Engineer: The target is a NodB homology domain-containing protein from Pedobacter.

Target sequence: MLHHVAEQPHPSLQTWCISHGKFLEFLNCIEEQQLQTTTFHEIVSQKFTAKDLKNRIIITFDDCAAELFEFAIPELLKRGMKAVFYMPSNHIDGENTWDIEEFAMSSVKLMNLDQLRHLLALGMEIGSHGENHIRLNKVSEATAYQDIAGSKQNLETLLQSPVYSFAYPYGKIPAKHQKMLVKAGYTFGLSIYTSVETRYTLRRFAINETDDWKIITMKLGKRYRLMRALYDPILLLKNRVVKD

Starting binder: MEDVEVEMDEEKMEIYISSGDKSLTISDPENYHFEMDEDGILYLIDKDGNEVFAMEKDSSGEYKAELLNV

Modelled complex:
Amino acid sequence: MLHHVAEQPHPSLQTWCISHGKFLEFLNCIEEQQLQTTTFHEIVSQKFTAKDLKNRIIITFDDCAAELFEFAIPELLKRGMKAVFYMPSNHIDGENTWDIEEFAMSSVKLMNLDQLRHLLALGMEIGSHGENHIRLNKVSEATAYQDIAGSKQNLETLLQSPVYSFAYPYGKIPAKHQKMLVKAGYTFGLSIYTSVETRYTLRRFAINETDDWKIITMKLGKRYRLMRALYDPILLLKNRVVKD
Amino acid sequence: MEDVEVEMDEEKMEIYISSGDKSLTISDPENYHFEMDEDGILYLIDKDGNEVFAMEKDSSGEYKAELLNV
């Protein structure tokens, strides 16, 4: 899970950004571990089994910042790597208005429709990040479903390409999430922290600027997944506060 | 039951759990798993079958937890 890759980010964005050097270190570590990148389209179309997925990784980017075309996307292409980009469907050619208003963050330009189509032409994948990047656990069931289902319909119409996966904004999973995703026609759902991992609540981890090679290697391994399976349920119990 | 604190030390790859005056350090995650009983209480079980941690959702929808003897 990544958001921004920039050498000199605005100070308000630093928490969600890694440097060019750190991004290269992450990609180099993926290659050193002999991992192959994949997408949800490839998993579905090739009918990958758990055995086929053993040495595969999905690189994800949230919010579809247009700046990703400056460094991150070119570096992925140089290595023949694929990634999945999660677009808030009502903010195509727009900005991260939710961060500006809530956190007083610097404005970030998001990809326009031509850039999203270019990603698809390059072999990348587009997933849904909802319509409006809202906390789905903080709204009515009807509002959450509309955001989930409407974003898939909008993206598929605009891109003329299937959308397989949904990433929950802020990692906030609504009640009845599985029923909502199945009804809307998604095959996968991505969180951050998850008490019980399912196809609709796939765990993700971030790479931080402070992560060295050892930490990145550990995060790519099976042991880290086992640690998260114990850590996440306890963390989510502790973090019963709904503001985030 | 008391409030629980949990931290992951990524350098050591250890999980630290504390509640009240008790603590548990997990460095071997493959030797633990969760089980849920019929009352909806979630137990952390060690390799020997001991229940070392328990948590449940109270009537207000909040989770409460307790470290058990290890």
């Amino acid at each position: 899970m990544l958001h921004h890759v920039a050498e000199q980010p605005h100070p308000s964005l630093q928490t969600w950004c890694i440097s060019h050097g750190k991004f290269l270190e992450f990609l180099n570590c993926i290659e050193e571990q002999q991992l192959q990148t994949t997408t949800f389209h490839e998993i579905v179309s090739q009918k990958f089994t758990a055995k086929d997925l053993k040495n595969r990784i999905i690189i994800t980017f949230d919010d579809c910042a247009a700046e990703l075309f400056e460094f991150a996307i070119p570096e992925l292409l140089k290595r023949g790597m694929k990634a999945v980009f999660y677009m808030p469907s009502n903010h195509i050619d727009g900005e991260n208005t939710w961060d500006i208003e809530e956190f007083a963050m610097s404005s970030v330009k998001l990809m326009n429709l031509d850039q999203l189509r270019h990603l698809l032409a390059l072999g990348m994948e587009i997933g849904s990040h909802g319509e409006n990047h809202i906390r789905l656990n903080k709204v009515s069931e009807a509002t959450a479903y509309q955001d989930i289902a409407g974003s898939k319909q909008n993206l598929e119409t605009l891109l003329q390409s299937p959308v397989y996966s949904f990433a929950y904004p802020y990692g906030k999973i609504p009640a009845k999430h599985q029923k909502m995703l199945v009804k809307a026609g998604y095959t996968f759902g991505l969180s951050i922290y998850t008490s019980v991992e399912t196809r609709y609540t796939l765990r993700r981890f971030a790479i931080n600027e402070t992560d060295d090679w050892k930490i990145i290697t550990m995060k790519l391994g099976k042991r880290y997944r086992l640690m998260r399976a114990l850590y996440d349920p306890i963390l989510l119990l502790k973090n019963r506060v709904v503001k985030d | 039951m008391e409030d629980v604190e949990v931290e992951m030390d990524e350098e050591k790859m250890e999980i630290y759990i504390s509640s009240g005056d008790k603590s548990l350090t997990i460095s071997d995650p493959e030797n633990y798993h969760f089980e849920m009983d019929e009352d909806g209480i979630l137990y952390l079980i060690d390799k020997d079958g001991n229940e070392v941690f328990a948590m449940e959702k109270d009537s207000s929808g909040e989770y409460k937890a307790e470290l058990l003897n290890v």

Analyst: All structures and binding outcomes here are computed, not measured.

Engineer: With isoleucine in place of the binder's Met13 and arginine in place of Tyr32, is binding increased, decreased or unchanged?

Analyst: Predicted binding decreases, so the starting design remains the current lead. Position 13 trades target Tyr224 for Arg223. Arg32 still meets target Leu230, but binder Ile26 no longer does. A charge may suit that nonpolar spot poorly, though either substitution could be responsible.

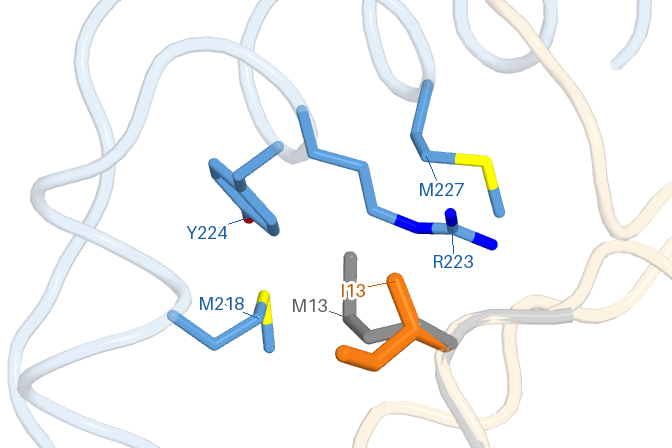
Isoleucine (orange) in place of Met13 (gray), with target Met218, Arg223, Tyr224 and Met227 (blue). Each close-up shows one of several predicted models, with close polar atoms joined by dashes; the text follows the consensus of the predictions, so the two can differ.

Engineer: Does the design with leucine in place of Met8 and glutamate in place of Asp28 lose affinity?

Analyst: No, it gains predicted affinity and becomes the current lead. Leu8 keeps target Tyr231 but leaves Tyr224 and Met227, while binder Glu10 gains a hydrogen bond to that Tyr224. Position 28 still only grazes target Arg223. The new bond may explain the gain.

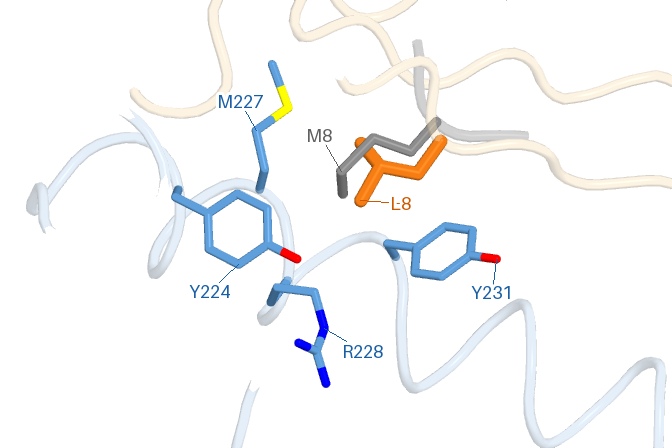
Leucine in place of Met8, with target Tyr224, Met227 and Tyr231.

Engineer: Do aspartate in place of Glu5 and histidine in place of Phe34 reduce the binder's hold?

Analyst: Yes, the modelled hold is greatly reduced. The shorter Asp5 loses the salt bridge to target Lys238, and although His34 adds a hydrogen bond to target Leu230's backbone, the binder shifts. Its Val6 leaves target Tyr231 and Leu235, suggesting the bridge helps position the first strand.

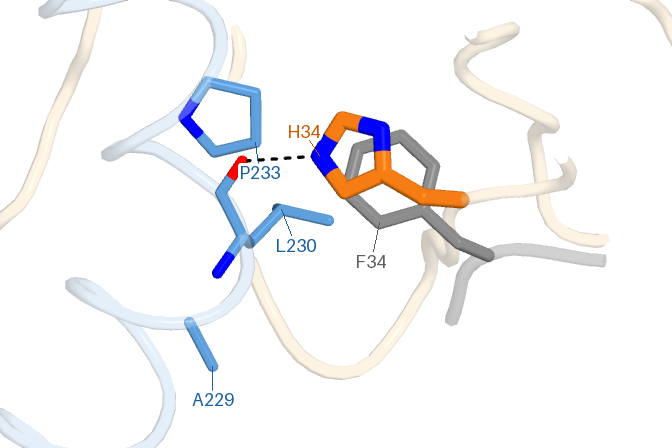
Histidine in place of Phe34, with target Ala229, Leu230 and Pro233.

Engineer: Do tyrosine in place of Val6 and valine in place of Ile15 disrupt association?

Analyst: Yes, predicted association is severely disrupted, and the binder cannot be placed reliably. In the current lead, Val6 rests against target Tyr231, Ile234 and Leu235, and Ile15 against target Met227, Leu230 and Tyr231. Enlarging one while shrinking the other probably spoils that fit.

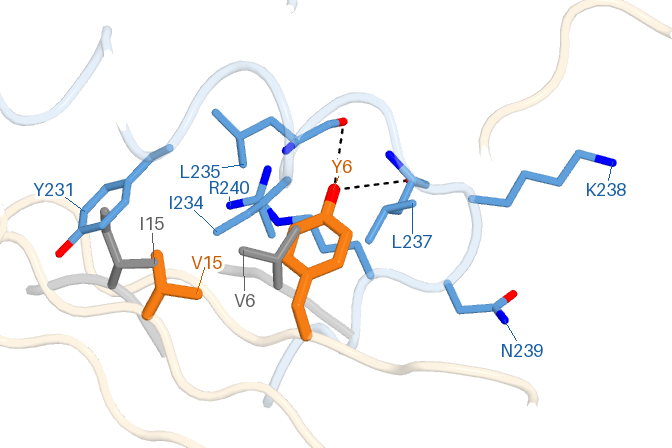
Tyrosine in place of Val6 and valine in place of Ile15, with target Tyr231, Ile234 and Leu235.

Engineer: How would you classify binding with threonine in place of Val6 and glutamine in place of Leu8?

Analyst: Sharply decreased in the prediction, with no dependable binding arrangement. Both original side chains lie against target Tyr231, and polar replacements would plausibly be costly to bury there.

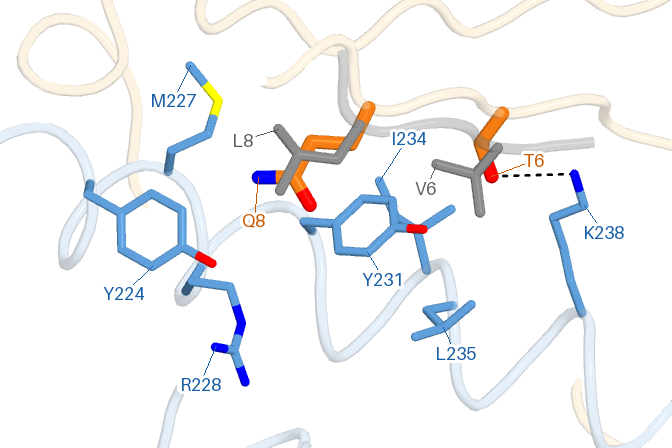
Threonine in place of Val6 and glutamine in place of Leu8, with target Tyr231, Ile234 and Leu235.

Engineer: Is affinity lost with lysine in place of Ser27 and leucine in place of Pro29?

Analyst: Yes, a large loss is predicted. Position 27 loses its backbone hydrogen bond to target Arg223, and position 29 exchanges that arginine for target Leu230, which binder Ile26 leaves. Lysine's positive charge or the loss of proline's rigidity may unsettle this loop.

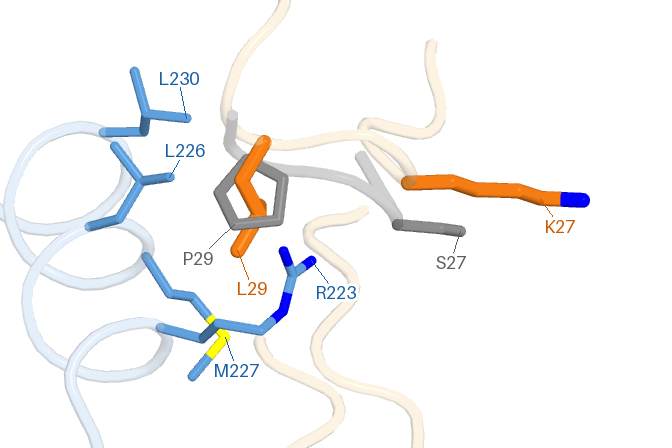
Lysine in place of Ser27 and leucine in place of Pro29, with target Arg223, Leu226 and Leu230.

Engineer: Does the hold weaken with aspartate in place of Ser27 and tryptophan in place of Lys64?

Analyst: No, the expected hold is about the same, and the current lead stays. Asp27 preserves the backbone hydrogen bond to target Arg223, so that bond does not require serine. Position 64 gives up only a marginal contact with target Leu237.

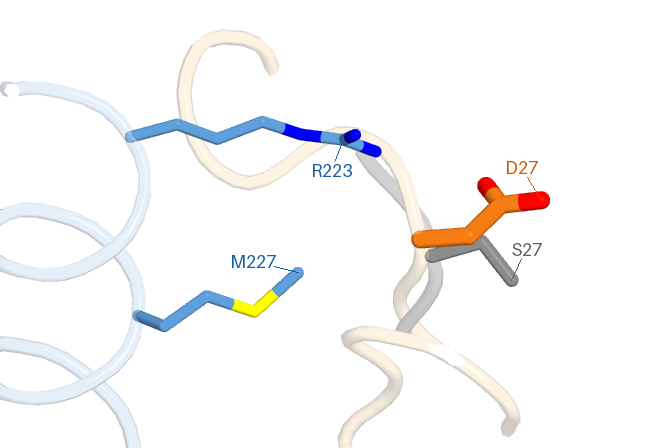
Aspartate in place of Ser27, with target Arg223 and Met227.

Engineer: Is association disrupted by phenylalanine in place of Val6 and lysine in place of Glu7?

Analyst: Yes, computed association weakens. Phe6 keeps valine's partners and reaches target Lys238, but binder Glu5 loses its salt bridge there, and binder Ile17 leaves target Ile234. The ring may crowd its neighbours. Position 7 just brushes target Tyr231 either way.

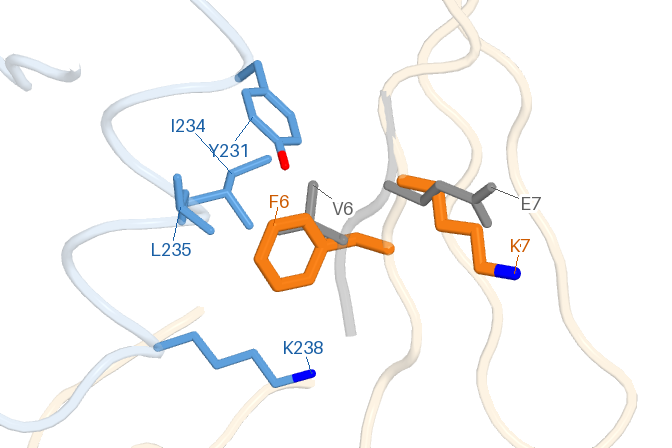
Phenylalanine in place of Val6 and lysine in place of Glu7, with target Tyr231, Ile234 and Lys238.

Engineer: Classify the effect of alanine in place of Glu10 and tyrosine in place of Pro29.

Analyst: Predicted binding is greatly decreased. Alanine cannot make glutamate's salt bridge to target Lys219 or its hydrogen bond to target Tyr224. Tyr29 reaches target Leu230 while binder Ile26 loses it, as with Leu29, suggesting that bulk here displaces a useful contact.

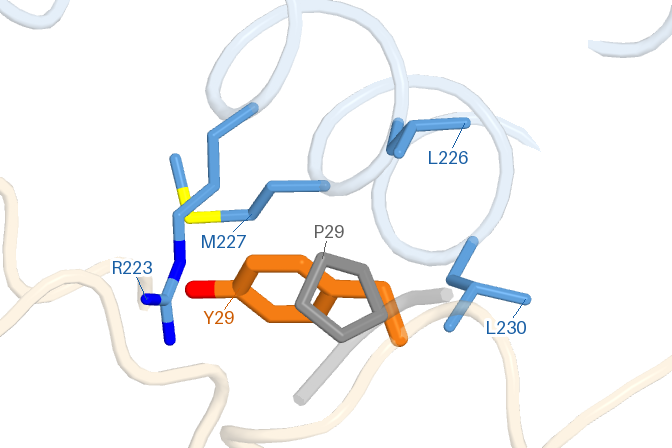
Tyrosine in place of Pro29, with target Arg223, Leu226, Met227 and Leu230.

Engineer: Does the design with tryptophan in place of Tyr32 and glutamate in place of Gly61 lose affinity?

Analyst: No, predicted affinity is roughly preserved, though neither substitution is kept. Either ring lies against target Leu230, and Glu61 gains only a faint contact with target Asp244.

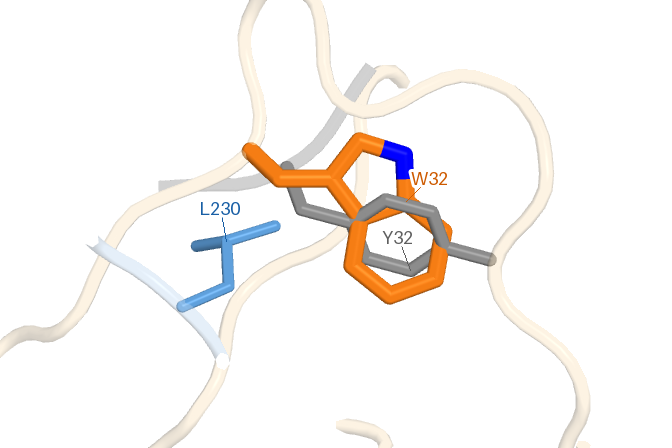
Tryptophan in place of Tyr32, with target Leu230.

Engineer: Do leucine in place of Ile15 and tryptophan in place of Tyr32 loosen the hold?

Analyst: No, the modelled hold is essentially unaffected, and the current lead stands. Leucine matches isoleucine in size and keeps target Met227, Leu230 and Tyr231. The larger Trp32 again finds no new partner.

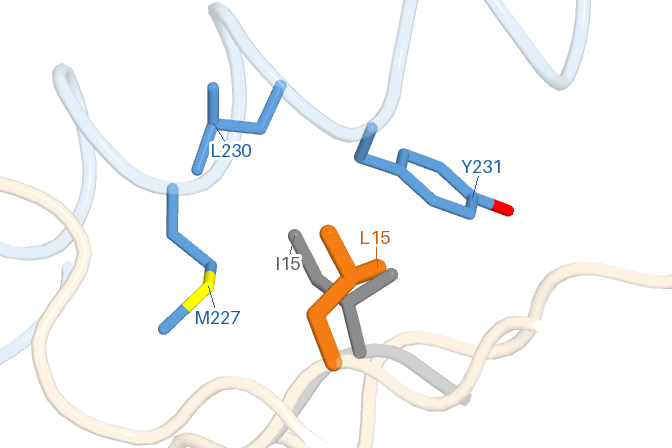
Leucine in place of Ile15, with target Met227, Leu230 and Tyr231.

Engineer: Do aspartate in place of Glu10 and tyrosine in place of Met55 disrupt association?

Analyst: Yes, weaker association is predicted. Asp10 keeps the bridge to target Lys219 and stays near the like charge of target Asp211, but loses the hydrogen bond to target Tyr224. Position 55 leaves target Pro233, and binder Tyr63 leaves target Leu237. Either site could account for the decline.

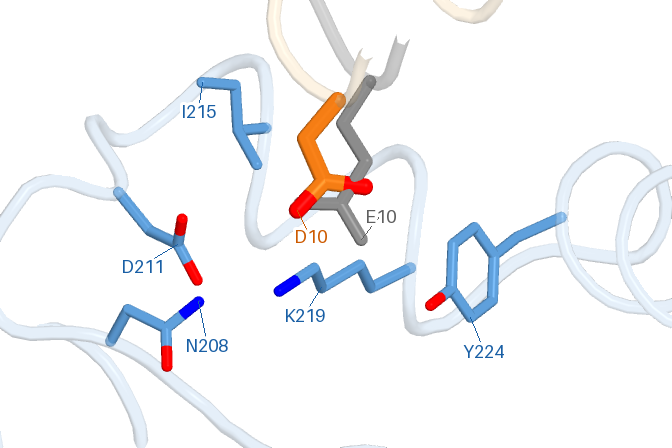
Aspartate in place of Glu10, with target Asp211, Lys219 and Tyr224.

Engineer: With tryptophan in place of Met55 and leucine in place of Tyr63, does binding rise, fall or stay level?

Analyst: Computed binding stays about level, and neither is adopted. Both positions retain target Leu237, while 55 lets go of target Pro233 and 63 of target Arg240. Those lost contacts seem dispensable here.

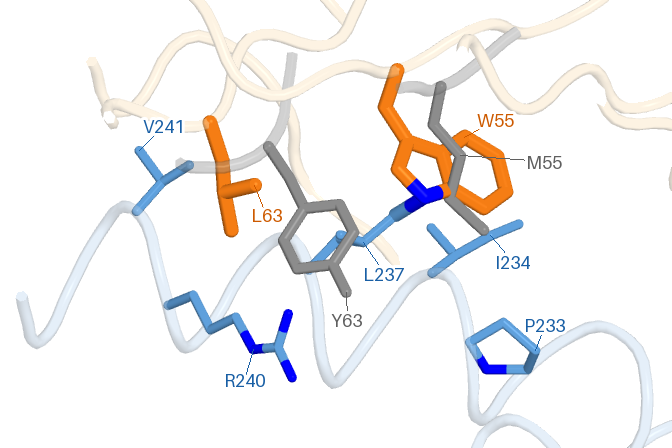
Tryptophan in place of Met55 and leucine in place of Tyr63, with target Pro233, Leu237 and Arg240.

Engineer: Do isoleucine in place of Glu10 and histidine in place of Phe34 cost affinity?

Analyst: No, predicted affinity rises, making this the current lead. Ile10 trades glutamate's polar bonds for packing against target Ile215, Lys219 and Tyr224, and removes the like charge near target Asp211. His34 adds a hydrogen bond to target Leu230's backbone and contact with target Ile234. Histidine also appears in the much weaker Asp5 design, so its own contribution is uncertain.

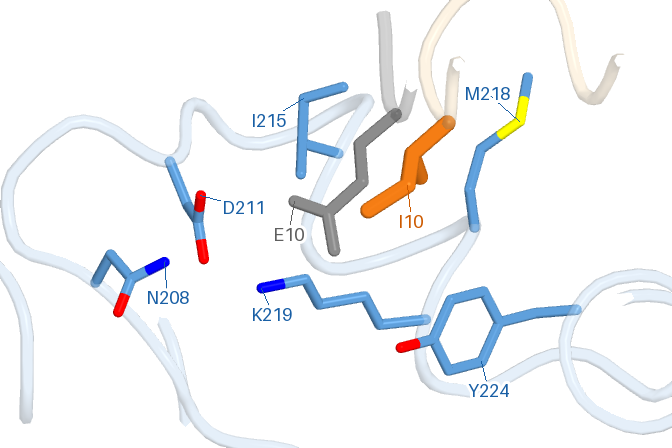
Isoleucine in place of Glu10, with target Asp211, Ile215, Lys219 and Tyr224.

Engineer: Is the hold reduced by aspartate in place of Phe53 and methionine in place of Lys57?

Analyst: Yes, the predicted hold is reduced. Small, charged Asp53 scarcely reaches target Ile234, where the ring rests in the current lead, and Met57 cannot keep lysine's salt bridge to target Asp244. Both losses may matter.

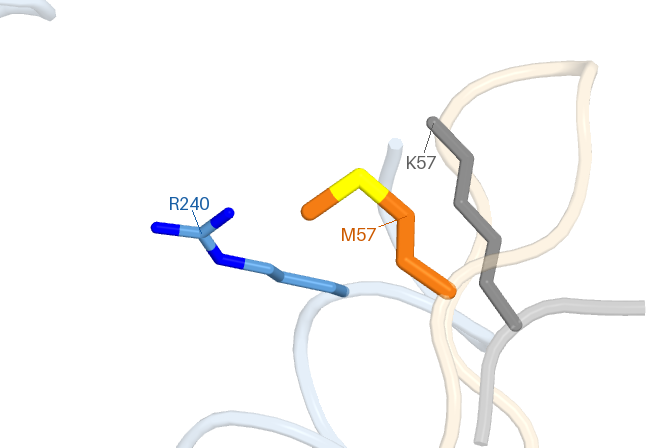
Methionine in place of Lys57, with target Arg240 and the old binder superimposed on the new pose.

Engineer: Does association suffer with phenylalanine in place of Leu42 and leucine in place of Phe53?

Analyst: No, modelled association is promoted, and this becomes the current lead. Position 42 keeps target Pro233, Ile234 and Leu237, and position 53 keeps target Ile234, while binder His34 loses target Leu230. Moving the ring may improve the fit, but the contacts alone do not explain the gain.

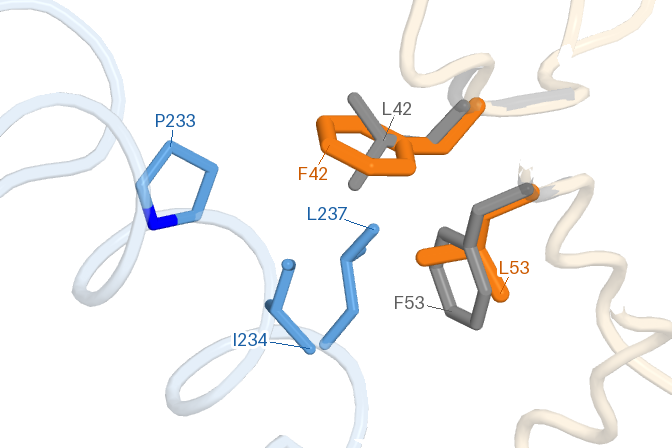
Phenylalanine in place of Leu42 and leucine in place of Phe53, with target Pro233, Ile234 and Leu237.

Engineer: Classify binding with asparagine in place of Asp46 and threonine in place of Glu51.

Analyst: Increased in the prediction, so this becomes the current lead. Neither position steadily touches the target, before or after. Elsewhere, binder Leu8 meets target Arg228, and hydrogen bonds involving backbone join binder Met13 to target Arg223 and binder His34 to target Ala229. The effect is presumably indirect, and its cause is unclear.

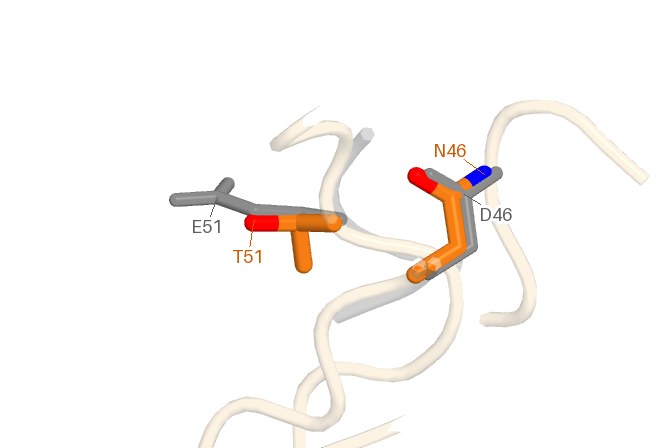
Asparagine in place of Asp46 and threonine in place of Glu51, with no target residue near enough to show.

Engineer: Which design is best overall?

Analyst: That one, predicted to bind far better than the start. It carries Leu8, Ile10, Glu28, His34, Phe42, Asn46, Thr51 and Leu53.

Final binder: MEDVEVELDIEKMEIYISSGDKSLTISEPENYHHEMDEDGIFYLINKDGNTVLAMEKDSSGEYKAELLNV

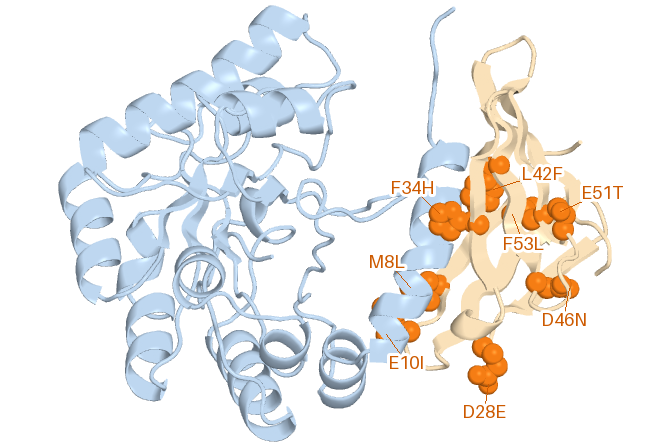
The final complex, with the target pale blue, the binder pale orange and the substituted side chains as orange spheres.

Engineer: What does this target want from a binder?

Analyst: The predictions favor a nonpolar sheet against the target's helical face, especially its Met227, Leu230, Tyr231, Ile234 and Leu237. On the binder, that means compact valine at 6, leucine at 8, methionine at 13, isoleucine or leucine at 15, an aromatic ring at 32, and Phe42 paired with Leu53. Positions 55 and 63 allow some variety when both still reach target Leu237.

Around that core, they favor binder Ile10 together with His34, Glu5 for its reach to target Lys238, and a Pro29 loop that keeps position 27's backbone bond to target Arg223. They disfavor bulky or polar side chains at 6, polarity at 8, short ones at 5 and 10, bulk at 29, positive charge at 27 or 32, and negative charge at 53. Because the substitutions come in pairs, each preference for a single position remains an inference.